The site on this target, a DUF1653 domain-containing protein from Arcobacteraceae, posed a mixed chemical problem. A loop offered a greasy residue, an exposed tyrosine and a histidine, while the neighboring strands set aliphatic side chains beside acidic and basic ones. A binder had to cover the greasy surface without stranding charges against it. The binder was an antibody Fv, a heavy and a light variable domain. Every structure and every binding outcome described here was computed, and none was measured.

Target sequence: MKEKNLKLYHEYTHYKNLMTYIPINYCKIQKDDIWIDAVIYEADDKSLYVRSTQEFIEKFNLKK

Starting Fv: VH: EVQLVESGGGLVQPGGSLRLSCAASGFTVNDYLMHWVRKAPGKGLEWVARIIPEGGSIRYADSVKGRFTISADTSKNTAYLQMNSLRAEDTAVYYCSRGGEYYPGIFAYWGQGTLVTVSS VL: DIQMTQSPSSLSASVGDRVTITCRASQDIDFFLAWYQEKPGKAPKLLIYSADSLESGVPSRFSGSRSGTDFTLTISSLQPEDFATYYCQQYLGFLYTFGQGTKVEIK

This is the structural model for those sequences.
């Protein structure tokens, strides 16, 4: 069971481009035959993206 | 134990308004995705709206956008659905639901529902 | 919008029968699919999440499976309390959609 430092369905700001993103689901992605915890998040244009949970926490800041 | 109690349903004329309440106990609404889901007579389930009460986004089904407003009062541990410009097709049992702990988009807990009838 | 198509719309079955209900997503939704049971006059009840994970307290005769965008709910041996309407629901993105429902009736 993974620890949850991430607030799903809350708005986050990317540290560089300052755009708003909303994480919506946990998932796993495979890198080099290893399954890594990941998060699905939505951009302003409603596109969905996936990033490791660790990387999302590092590069996105909770808005307010 | 988690409990959700809907209230505020009733008979209303087309074009009228009604406010539904969902009183929660056994958890704090602040921390969860709260949903409204409806079931019209002779039809299936339809998701209506959802809110994270603190700092979260709000979304509506296209069928109710501009007419319905979801909100929450965290001091009363209660979610609300303000329904304006009601139409006959809004006639349904309206359920309040709390999202899952790990997957907020599932309807893990349900209230008993409150009937809204829109009729002349 | 992601559309969920259930089949059949209804079926008649006897106690003890194996019942299979299918739900097809209009696009890839990975494992983000749930199944619900609805009985007349009662709130819906979550049965299965993540396509094949059984919710706590749900009898083991219920199971779910996925093949691509096709999802199946199976009741291995139908019981009297299982006569109900069943719905699938996708939760990949913000806009949750249900299948139209499958009514399971006594033969």
């Amino acid at each position: 069971m993974k620890e949850k430092n991430l607030k799903l369905y809350h708005e986050y700001t990317h540290y560089k481009n300052l755009m708003t993103y909303i994480p919506i689901n946990y998932c796993k992605i495979q890198k080099d035959d290893i399954w890594i915890d990941a998060v699905i998040y939505e951009a302003d244009d409603k596109s969905l993206y996936v990033r490791s949970t660790q990387e999302f926490i590092e590069k996105f800041n909770l808005k307010k | 134990e988690v409990q959700l109690v809907e209230s505020g349903g009733g008979l209303v004329q087309p074009g009228g308004s009604l406010r539904l309440s969902c009183a929660a106990s056994g958890f704090t609404v602040n921390d969860y995705l709260m949903h409204w889901v409806r079931k019209a007579p002779g039809k299936g389930l339809e998701w209506v709206a959802r809110i994270i009460p603190e700092g979260g986004s709000i979304r509506y089904a296209d069928s109710v956008k501009g007419r319905f407003t979801i909100s929450a009062d965290t001091s009363k541990n209660t979610a609300y659905l303000q329904m304006n410009s009601l139409r006959a097709e809004d006639t349904a049992v309206y359920y309040c639901s709390r999202g899952g702990e790990y997957y907020p988009g599932i309807f893990a807990y349900w209230g008993q529902g409150t009937l809204v009838t829109v009729s002349s | 919008d992601i559309q969920m198509t259930q089949s059949p719309s209804s079926l008649s079955a006897s106690v003890g029968d194996r019942v299979t209900i299918t739900c097809r997503a209009s696009q890839d939704i990975d494992f983000f699919l749930a199944w619900y049971q609805e009985k007349p006059g009662k709130a819906p009840k979550l049965l299965i999440y993540s396509a094949d994970s059984l919710e706590s307290g749900v009898p083991s005769r219920f199971s779910g499976s996925r093949s691509g965008t096709d999802f199946t709910l199976t009741i291995s041996s139908l019981q009297p309390e299982d006569f109900a309407t069943y719905y699938c629901q996708q939760y990949l993105g913000f806009l949750y959609t249900f299948g139209q429902g499958t009514k399971v009736e006594i033969k």

Binder residues carry the prefix H: or L: for their chain, and residues without a prefix belong to the target. Numbering runs sequentially along each chain as shown.

In the starting model, H:Leu33, H:Arg50, H:Ile52 and H:Pro104 gathered around Tyr9, and H:Tyr102 packed on Tyr26. H:Arg59 formed a salt bridge with Glu42. On the light chain, L:Phe32 covered Asn25 and Ile40, the backbones of L:Tyr91 and L:Leu92 hydrogen-bonded to Asn25, and L:Tyr96 both hydrogen-bonded to and packed on Tyr9.

## L:Leu92 to Ile with L:Phe94 to Leu

Both mutations lay in CDR-L3. L:Leu92 made a backbone hydrogen bond to Asn25 and packed on Leu48, while L:Phe94 packed on Glu42.

For binding to the target, the pair was predicted to be favorable, a plain improvement, and both mutations were carried forward. L:Ile92 kept the backbone hydrogen bond but lost its steady packing on Leu48, and L:Leu94 still packed on Glu42. These contacts did not explain the gain, although a slimmer aliphatic side chain at position 94 may simply have fitted more easily.

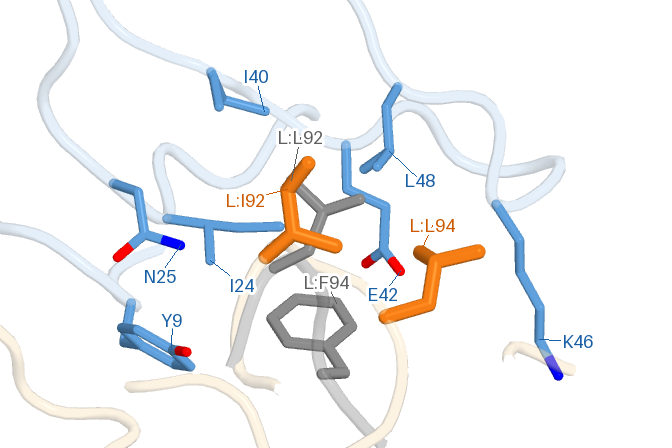
Close-up of L:Phe94 to Leu and L:Leu92 to Ile near target residues Ile24, Asn25, Glu42 and Leu48, with the old side chains in gray, the new ones in orange and the target's residues in blue. Throughout, dashed lines are the polar contacts of just the one model drawn; the description keeps to bonds found in a majority of the models.

## H:Glu54 to Asp with H:Gly56 to Leu

Both positions sat in CDR-H2. The backbone of H:Glu54 hydrogen-bonded to His10, and H:Gly56 made only light contact with Tyr9 and His10.

Relative to the parent sequence, the two mutations together seemed, in the model, to disfavor complex formation strongly, so the parent was kept. No binding pose could be predicted with confidence, which left no new contacts to read. Leucine is far bulkier than glycine and may have crowded the loop, but the pair did not show which change was responsible.

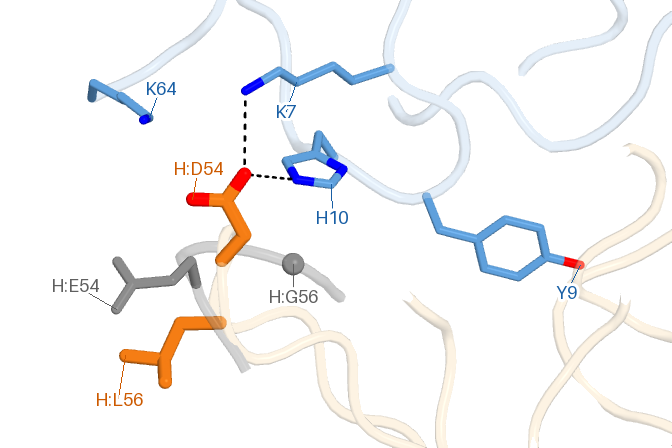
Close-up of H:Glu54 to Asp and H:Gly56 to Leu, with target residues Lys7, Tyr9, His10 and Lys64.

## H:Ile52 to Leu with H:Tyr103 to Phe

H:Ile52, in CDR-H2, packed on Tyr9 and His10. H:Tyr103, in CDR-H3, lightly touched Asn25 and Tyr26.

Under these mutations, binding to the target was predicted to be better, and both entered the parent sequence. H:Leu52 packed on the same two residues, and H:Phe103 kept the same light contacts. The backbone hydrogen bond from H:Glu54 to His10 disappeared, so the listed contacts did not account for the improvement.

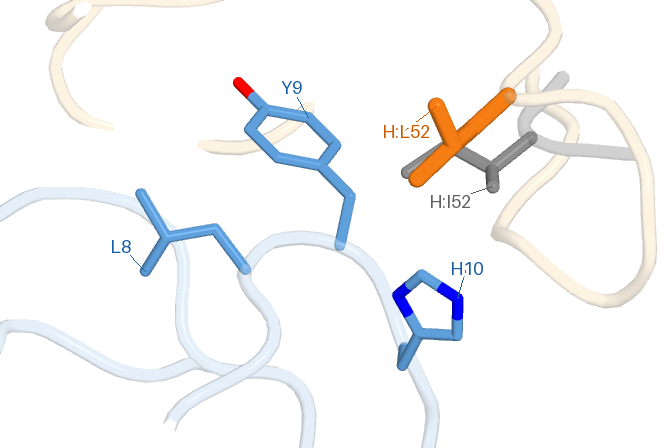
Close-up of H:Ile52 to Leu, with target residues Leu8, Tyr9 and His10.

## H:Gly55 to Thr with L:Ile92 to Val

H:Gly55, in CDR-H2, grazed His10. L:Ile92 by now did more than in the first variant: besides its backbone hydrogen bond to Asn25, it packed on Ile40 and Leu48.

Seemingly, the variant's predicted affinity was far lower than that of the parent sequence, which stayed in place. The model again gave no trustworthy pose. Valine is smaller than isoleucine and threonine larger than glycine, so lost packing or added bulk could each have contributed; the pair could not separate them.

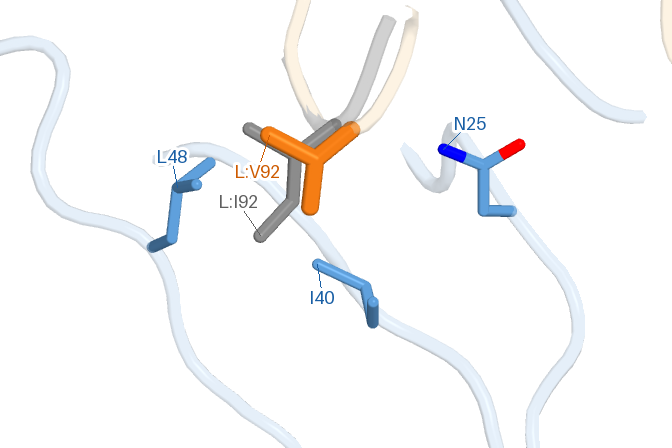
Close-up of L:Ile92 to Val, with target residues Asn25, Ile40 and Leu48.

## H:Ser57 to Leu with L:Phe32 to His

H:Ser57, in CDR-H2, shared a backbone-to-backbone hydrogen bond with Tyr9 and packed on it. L:Phe32, in CDR-L1, packed on Asn25 and Ile40.

Given these two mutations, the variant was expected to fall far short of the parent sequence in binding the target, and neither was retained. It had no reliable modelled pose. Histidine is more polar than phenylalanine and probably a poorer partner for Ile40, though the leucine could equally have been at fault.

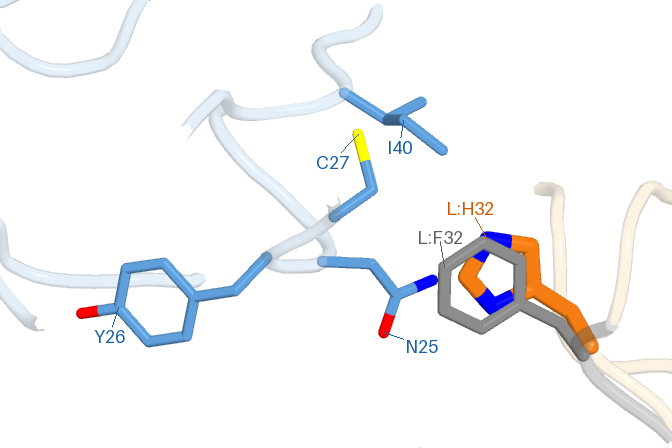
Close-up of L:Phe32 to His, the variant laid onto the earlier design's pose, with target residues Asn25, Tyr26, Cys27 and Ile40.

## H:Phe103 to Trp with L:Ile92 to Thr

H:Phe103 rested lightly near Asn25 and Tyr26. L:Ile92 still combined its backbone hydrogen bond to Asn25 with packing on Ile40 and Leu48.

With both mutations in place, the binder was predicted to underperform the parent sequence by a wide margin, and the parent was unchanged. The prediction did not settle on a dependable pose. Threonine's hydroxyl suits an aliphatic patch less well than isoleucine does, which may have mattered, but the larger tryptophan was not tested separately.

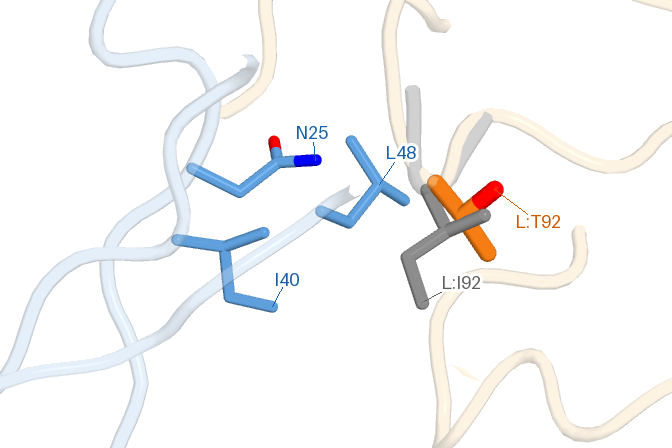
Close-up of L:Ile92 to Thr, the variant laid onto the earlier design's pose, with target residues Asn25, Ile40 and Leu48.

## L:Tyr91 to Trp with L:Gly93 to Val

These were neighbors but one in CDR-L3. L:Tyr91 held Asn25 through a backbone hydrogen bond, and L:Gly93 lay lightly against Tyr9, Ile24 and Leu48.

For binding to the target, this pair was predicted to be highly unfavorable, and the parent sequence stood. No confident arrangement of the complex emerged. Both new side chains were larger than the old, so crowding in the loop was a plausible cause, without a way to assign it to one position.

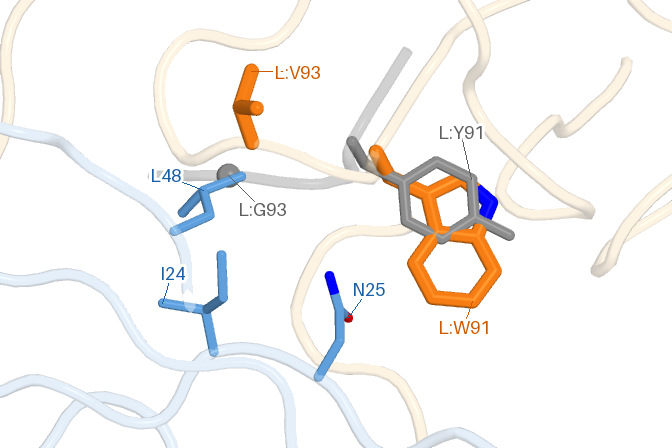
Close-up of L:Gly93 to Val and L:Tyr91 to Trp, with target residues Ile24, Asn25 and Leu48.

## H:Leu33 to Ser

This single mutation, in CDR-H1, replaced a leucine that packed on Tyr9.

Relative to the parent sequence, it seemed, in the model, to disfavor complex formation with the target strongly, and H:Leu33 was kept. The predicted pose was too uncertain to interpret contact by contact. Because nothing else changed, the loss could be assigned to this position: small, polar serine probably could not replace leucine's greasy cover over Tyr9.

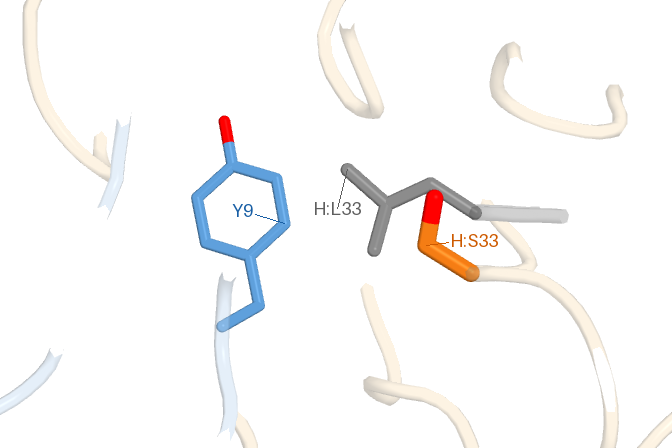
Close-up of H:Leu33 to Ser, with target residue Tyr9.

## L:Leu94 to Phe

This mutation restored the starting residue at position 94, now in a changed background. L:Leu94 packed on Tyr9, Ile22, Ile24 and Glu42.

Under this mutation, binding to the target was predicted to be far worse, and leucine stayed. The model offered no firm pose. As a single change, it pointed directly to position 94, where phenylalanine's bulkier ring was probably harder to accommodate than leucine.

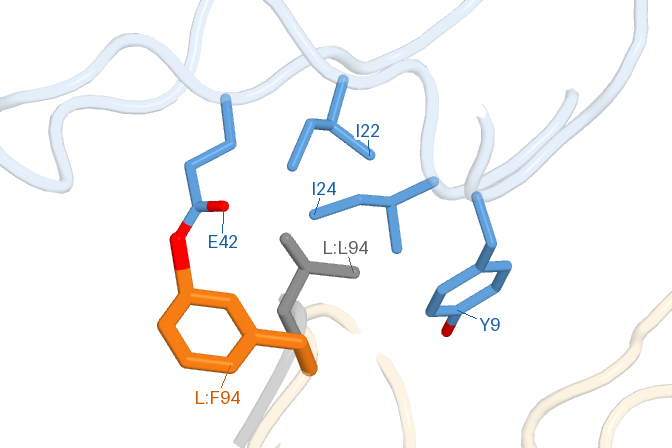
Close-up of L:Leu94 to Phe, with target residues Tyr9, Ile22, Ile24 and Glu42.

## H:Gly56 to Ser with L:Leu94 to Arg

H:Gly56 still made only slight contact with Tyr9 and His10, and L:Leu94 kept its packing on Tyr9, Ile22, Ile24 and Glu42.

Seemingly, this variant's predicted affinity was lower than that of the parent sequence, a plain loss, so neither mutation was adopted. The binder took up a different pose, in which H:Ser56 hydrogen-bonded to Gln54 and L:Arg94 packed on Tyr15 and Glu58. A charged arginine was probably a poor replacement for leucine beside two isoleucines, though the serine's share remained unknown.

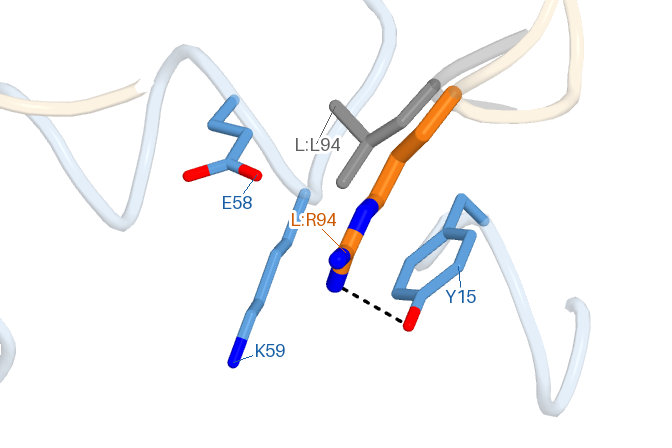
Close-up of L:Leu94 to Arg, the old binder laid onto the new pose, with target residues Tyr15, Glu58 and Lys59.

## H:Arg50 to His

H:Arg50, in CDR-H2, packed on Tyr9. This mutation was made alone.

Given histidine here, the variant was expected to surpass the parent sequence in binding the target, and the mutation was carried forward. H:His50 still packed on Tyr9, while H:Tyr102 lost its packing on Tyr26. A compact aromatic ring may have suited the tyrosine better than a long, charged side chain.

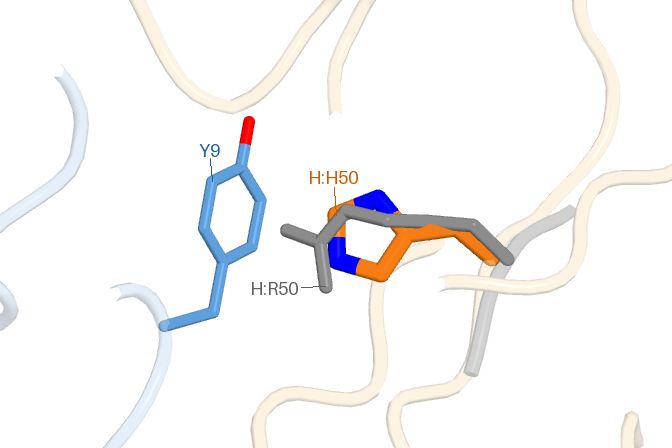
Close-up of H:Arg50 to His, with target residue Tyr9.

## H:Glu54 to Asp with H:Tyr102 to Glu

Neither H:Glu54, in CDR-H2, nor H:Tyr102, in CDR-H3, had a steady target contact in the parent sequence at this stage.

With both mutations in place, the binder was predicted to outperform the parent sequence, and both were retained. H:Asp54 now hydrogen-bonded to His10 and packed on it, while H:Glu102 only brushed Leu8. The new contacts with His10 offered a likely reason, although the mutations were not separated.

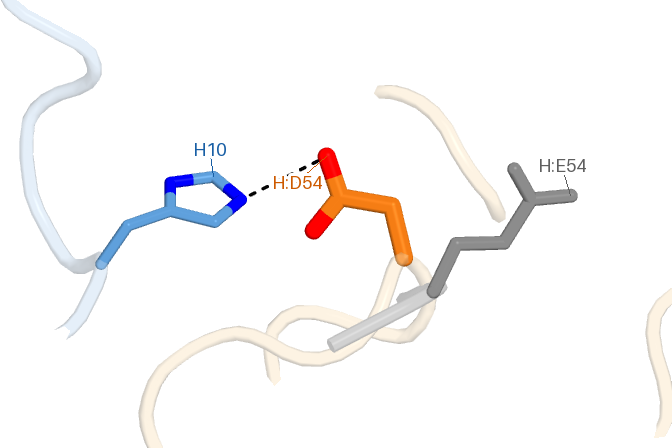
Close-up of H:Glu54 to Asp, with target residue His10.

## H:Pro53 to Leu with L:Gly93 to Ala

H:Pro53, in CDR-H2, had no steady target contact. L:Gly93 remained lightly placed near Tyr9, Ile24 and Leu48.

For binding to the target, the combination was predicted to be highly unfavorable, and the parent sequence was kept. H:Leu53 grazed His10, and L:Ala93 stayed close to Ile24 and Leu48. Meanwhile H:Asp54 lost both contacts with His10, and L:Ile92 lost its backbone hydrogen bond to Asn25. Those losses fitted the outcome, but not which mutation caused them.

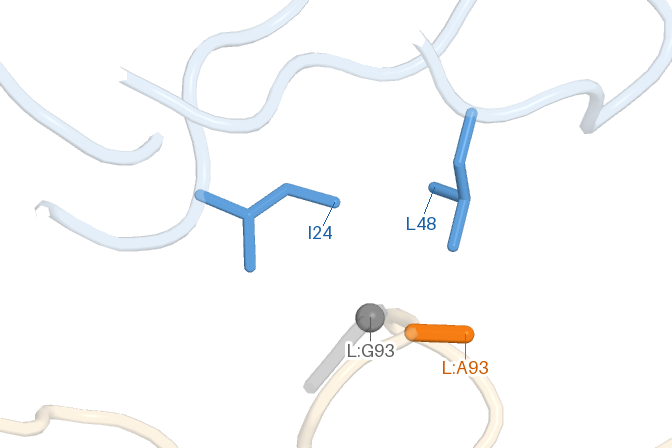
Close-up of L:Gly93 to Ala, with target residues Ile24 and Leu48.

## L:Gly93 to Ala with L:Tyr96 to Pro

L:Gly93 had the same light contacts as before, and L:Tyr96, also in CDR-L3, hydrogen-bonded to Tyr9.

Relative to the parent sequence, this pair seemed, in the model, to favor complex formation with the target, and both mutations were carried forward. L:Ala93 lightly touched Tyr9, Ile24, Glu42 and Leu48, whereas L:Pro96 had no steady contact. Elsewhere, H:Arg59 exchanged Glu42 for Glu11 and moved away from Lys46, L:Asp1 formed a salt bridge with Lys46, and H:Pro104 packed on Leu8, although H:Asp54 no longer packed on His10. The better-matched charges may have outweighed the lost tyrosine hydrogen bond.

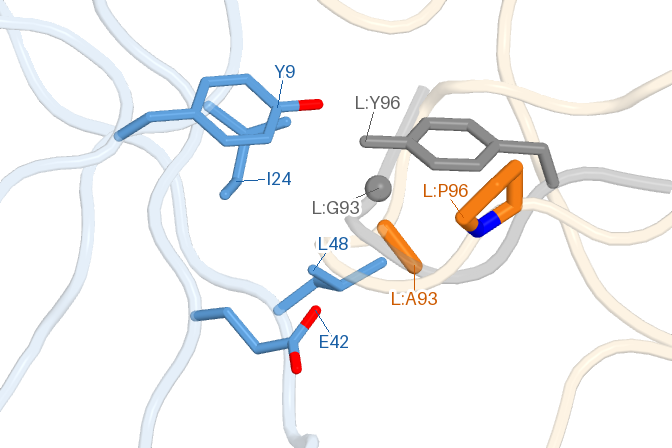
Close-up of L:Gly93 to Ala and L:Tyr96 to Pro, with target residues Tyr9, Ile24, Glu42 and Leu48.

## H:Leu33 to Phe with H:Ser57 to Arg

H:Leu33 packed on Tyr9, and H:Ser57 both packed on Tyr9 and shared a backbone-to-backbone hydrogen bond with it.

Under these mutations, binding to the target was predicted to be far worse, and the parent sequence remained. No pose was predicted confidently. Both replacements were larger, so crowding around Tyr9 was a reasonable inference, with no way to divide the blame.

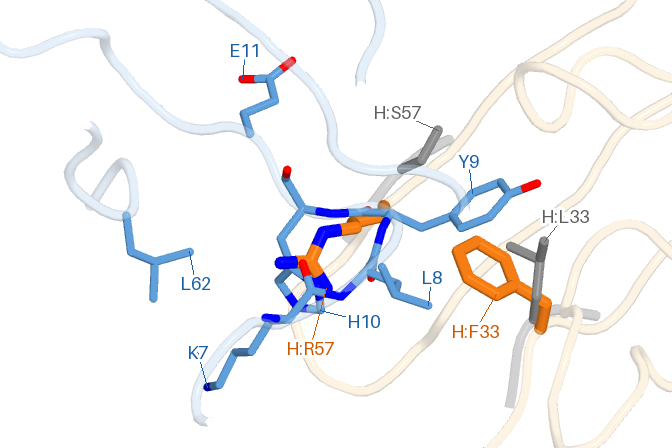
Close-up of H:Ser57 to Arg and H:Leu33 to Phe, the variant laid onto the earlier design's pose, with target residues Lys7, Leu8, Tyr9, His10, Glu11 and Leu62.

## H:Leu33 to Ile with H:Ser57 to Arg

The same two positions changed again, from the same contacts with Tyr9, this time with isoleucine at position 33.

Seemingly, the variant's predicted affinity was far lower than that of the parent sequence, which was left unchanged. H:Ile33 still packed on Tyr9. H:Arg57 formed salt bridges with Glu11 and Asp44 and packed on Ile22, and H:Pro53 gained packing on His10. In exchange, H:His50 left Tyr9, H:Leu52 left His10, and H:Arg59 lost Glu11. The new charge pairs probably did not repay that disruption.

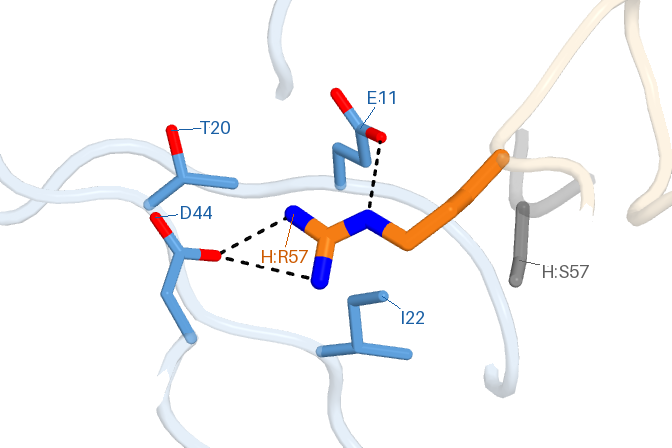
Close-up of H:Ser57 to Arg, the old binder laid onto the new pose, with target residues Glu11, Thr20, Ile22 and Asp44.

## The final design and what the site wants

The best design overall was the variant that introduced L:Ala93 and L:Pro96, on top of the mutations carried forward earlier. It was predicted to bind far better than the starting Fv, with a confident modelled interface.

Final Fv: VH: EVQLVESGGGLVQPGGSLRLSCAASGFTVNDYLMHWVRKAPGKGLEWVAHILPDGGSIRYADSVKGRFTISADTSKNTAYLQMNSLRAEDTAVYYCSRGGEEFPGIFAYWGQGTLVTVSS VL: DIQMTQSPSSLSASVGDRVTITCRASQDIDFFLAWYQEKPGKAPKLLIYSADSLESGVPSRFSGSRSGTDFTLTISSLQPEDFATYYCQQYIALLPTFGQGTKVEIK

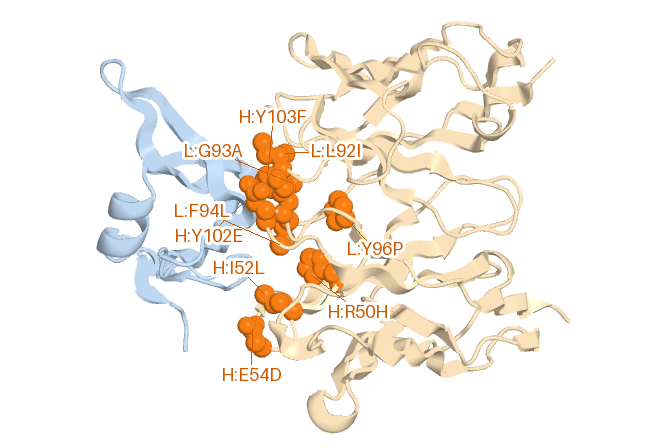
The whole final complex, with the target in pale blue, the binder in pale orange and the side chains that differ from the start shown as orange spheres.

Above all, the predictions favored a close, mostly uncharged cover over Tyr9. Leucine at H:33 was the clearest requirement, since serine alone was predicted to be very damaging; phenylalanine and isoleucine also failed there, but only alongside H:Ser57 to Arg. Histidine at H:50 was favored over arginine, and leucine at H:52 kept contact with Tyr9 and His10. H:Ser57 was best left small, as leucine and arginine both appeared in losing pairs. Aspartate at H:54 could engage His10, though its benefit was never isolated.

On the light chain, the strands favored aliphatic side chains: leucine at L:94, where phenylalanine alone was unfavorable, and probably isoleucine at L:92, where valine and threonine appeared only in losing pairs. Phenylalanine at L:32 covered Asn25 and Ile40, and the backbone of L:Tyr91 held Asn25. At L:93, alanine was acceptable in the final background, while valine came with a loss.

Charge belonged at the rim, where H:Arg59 met Glu11 and L:Asp1 met Lys46. The predictions advised against arginine at L:94 or H:57, and against added bulk at H:55 and H:56, with the reservation that all of these were tested only in pairs.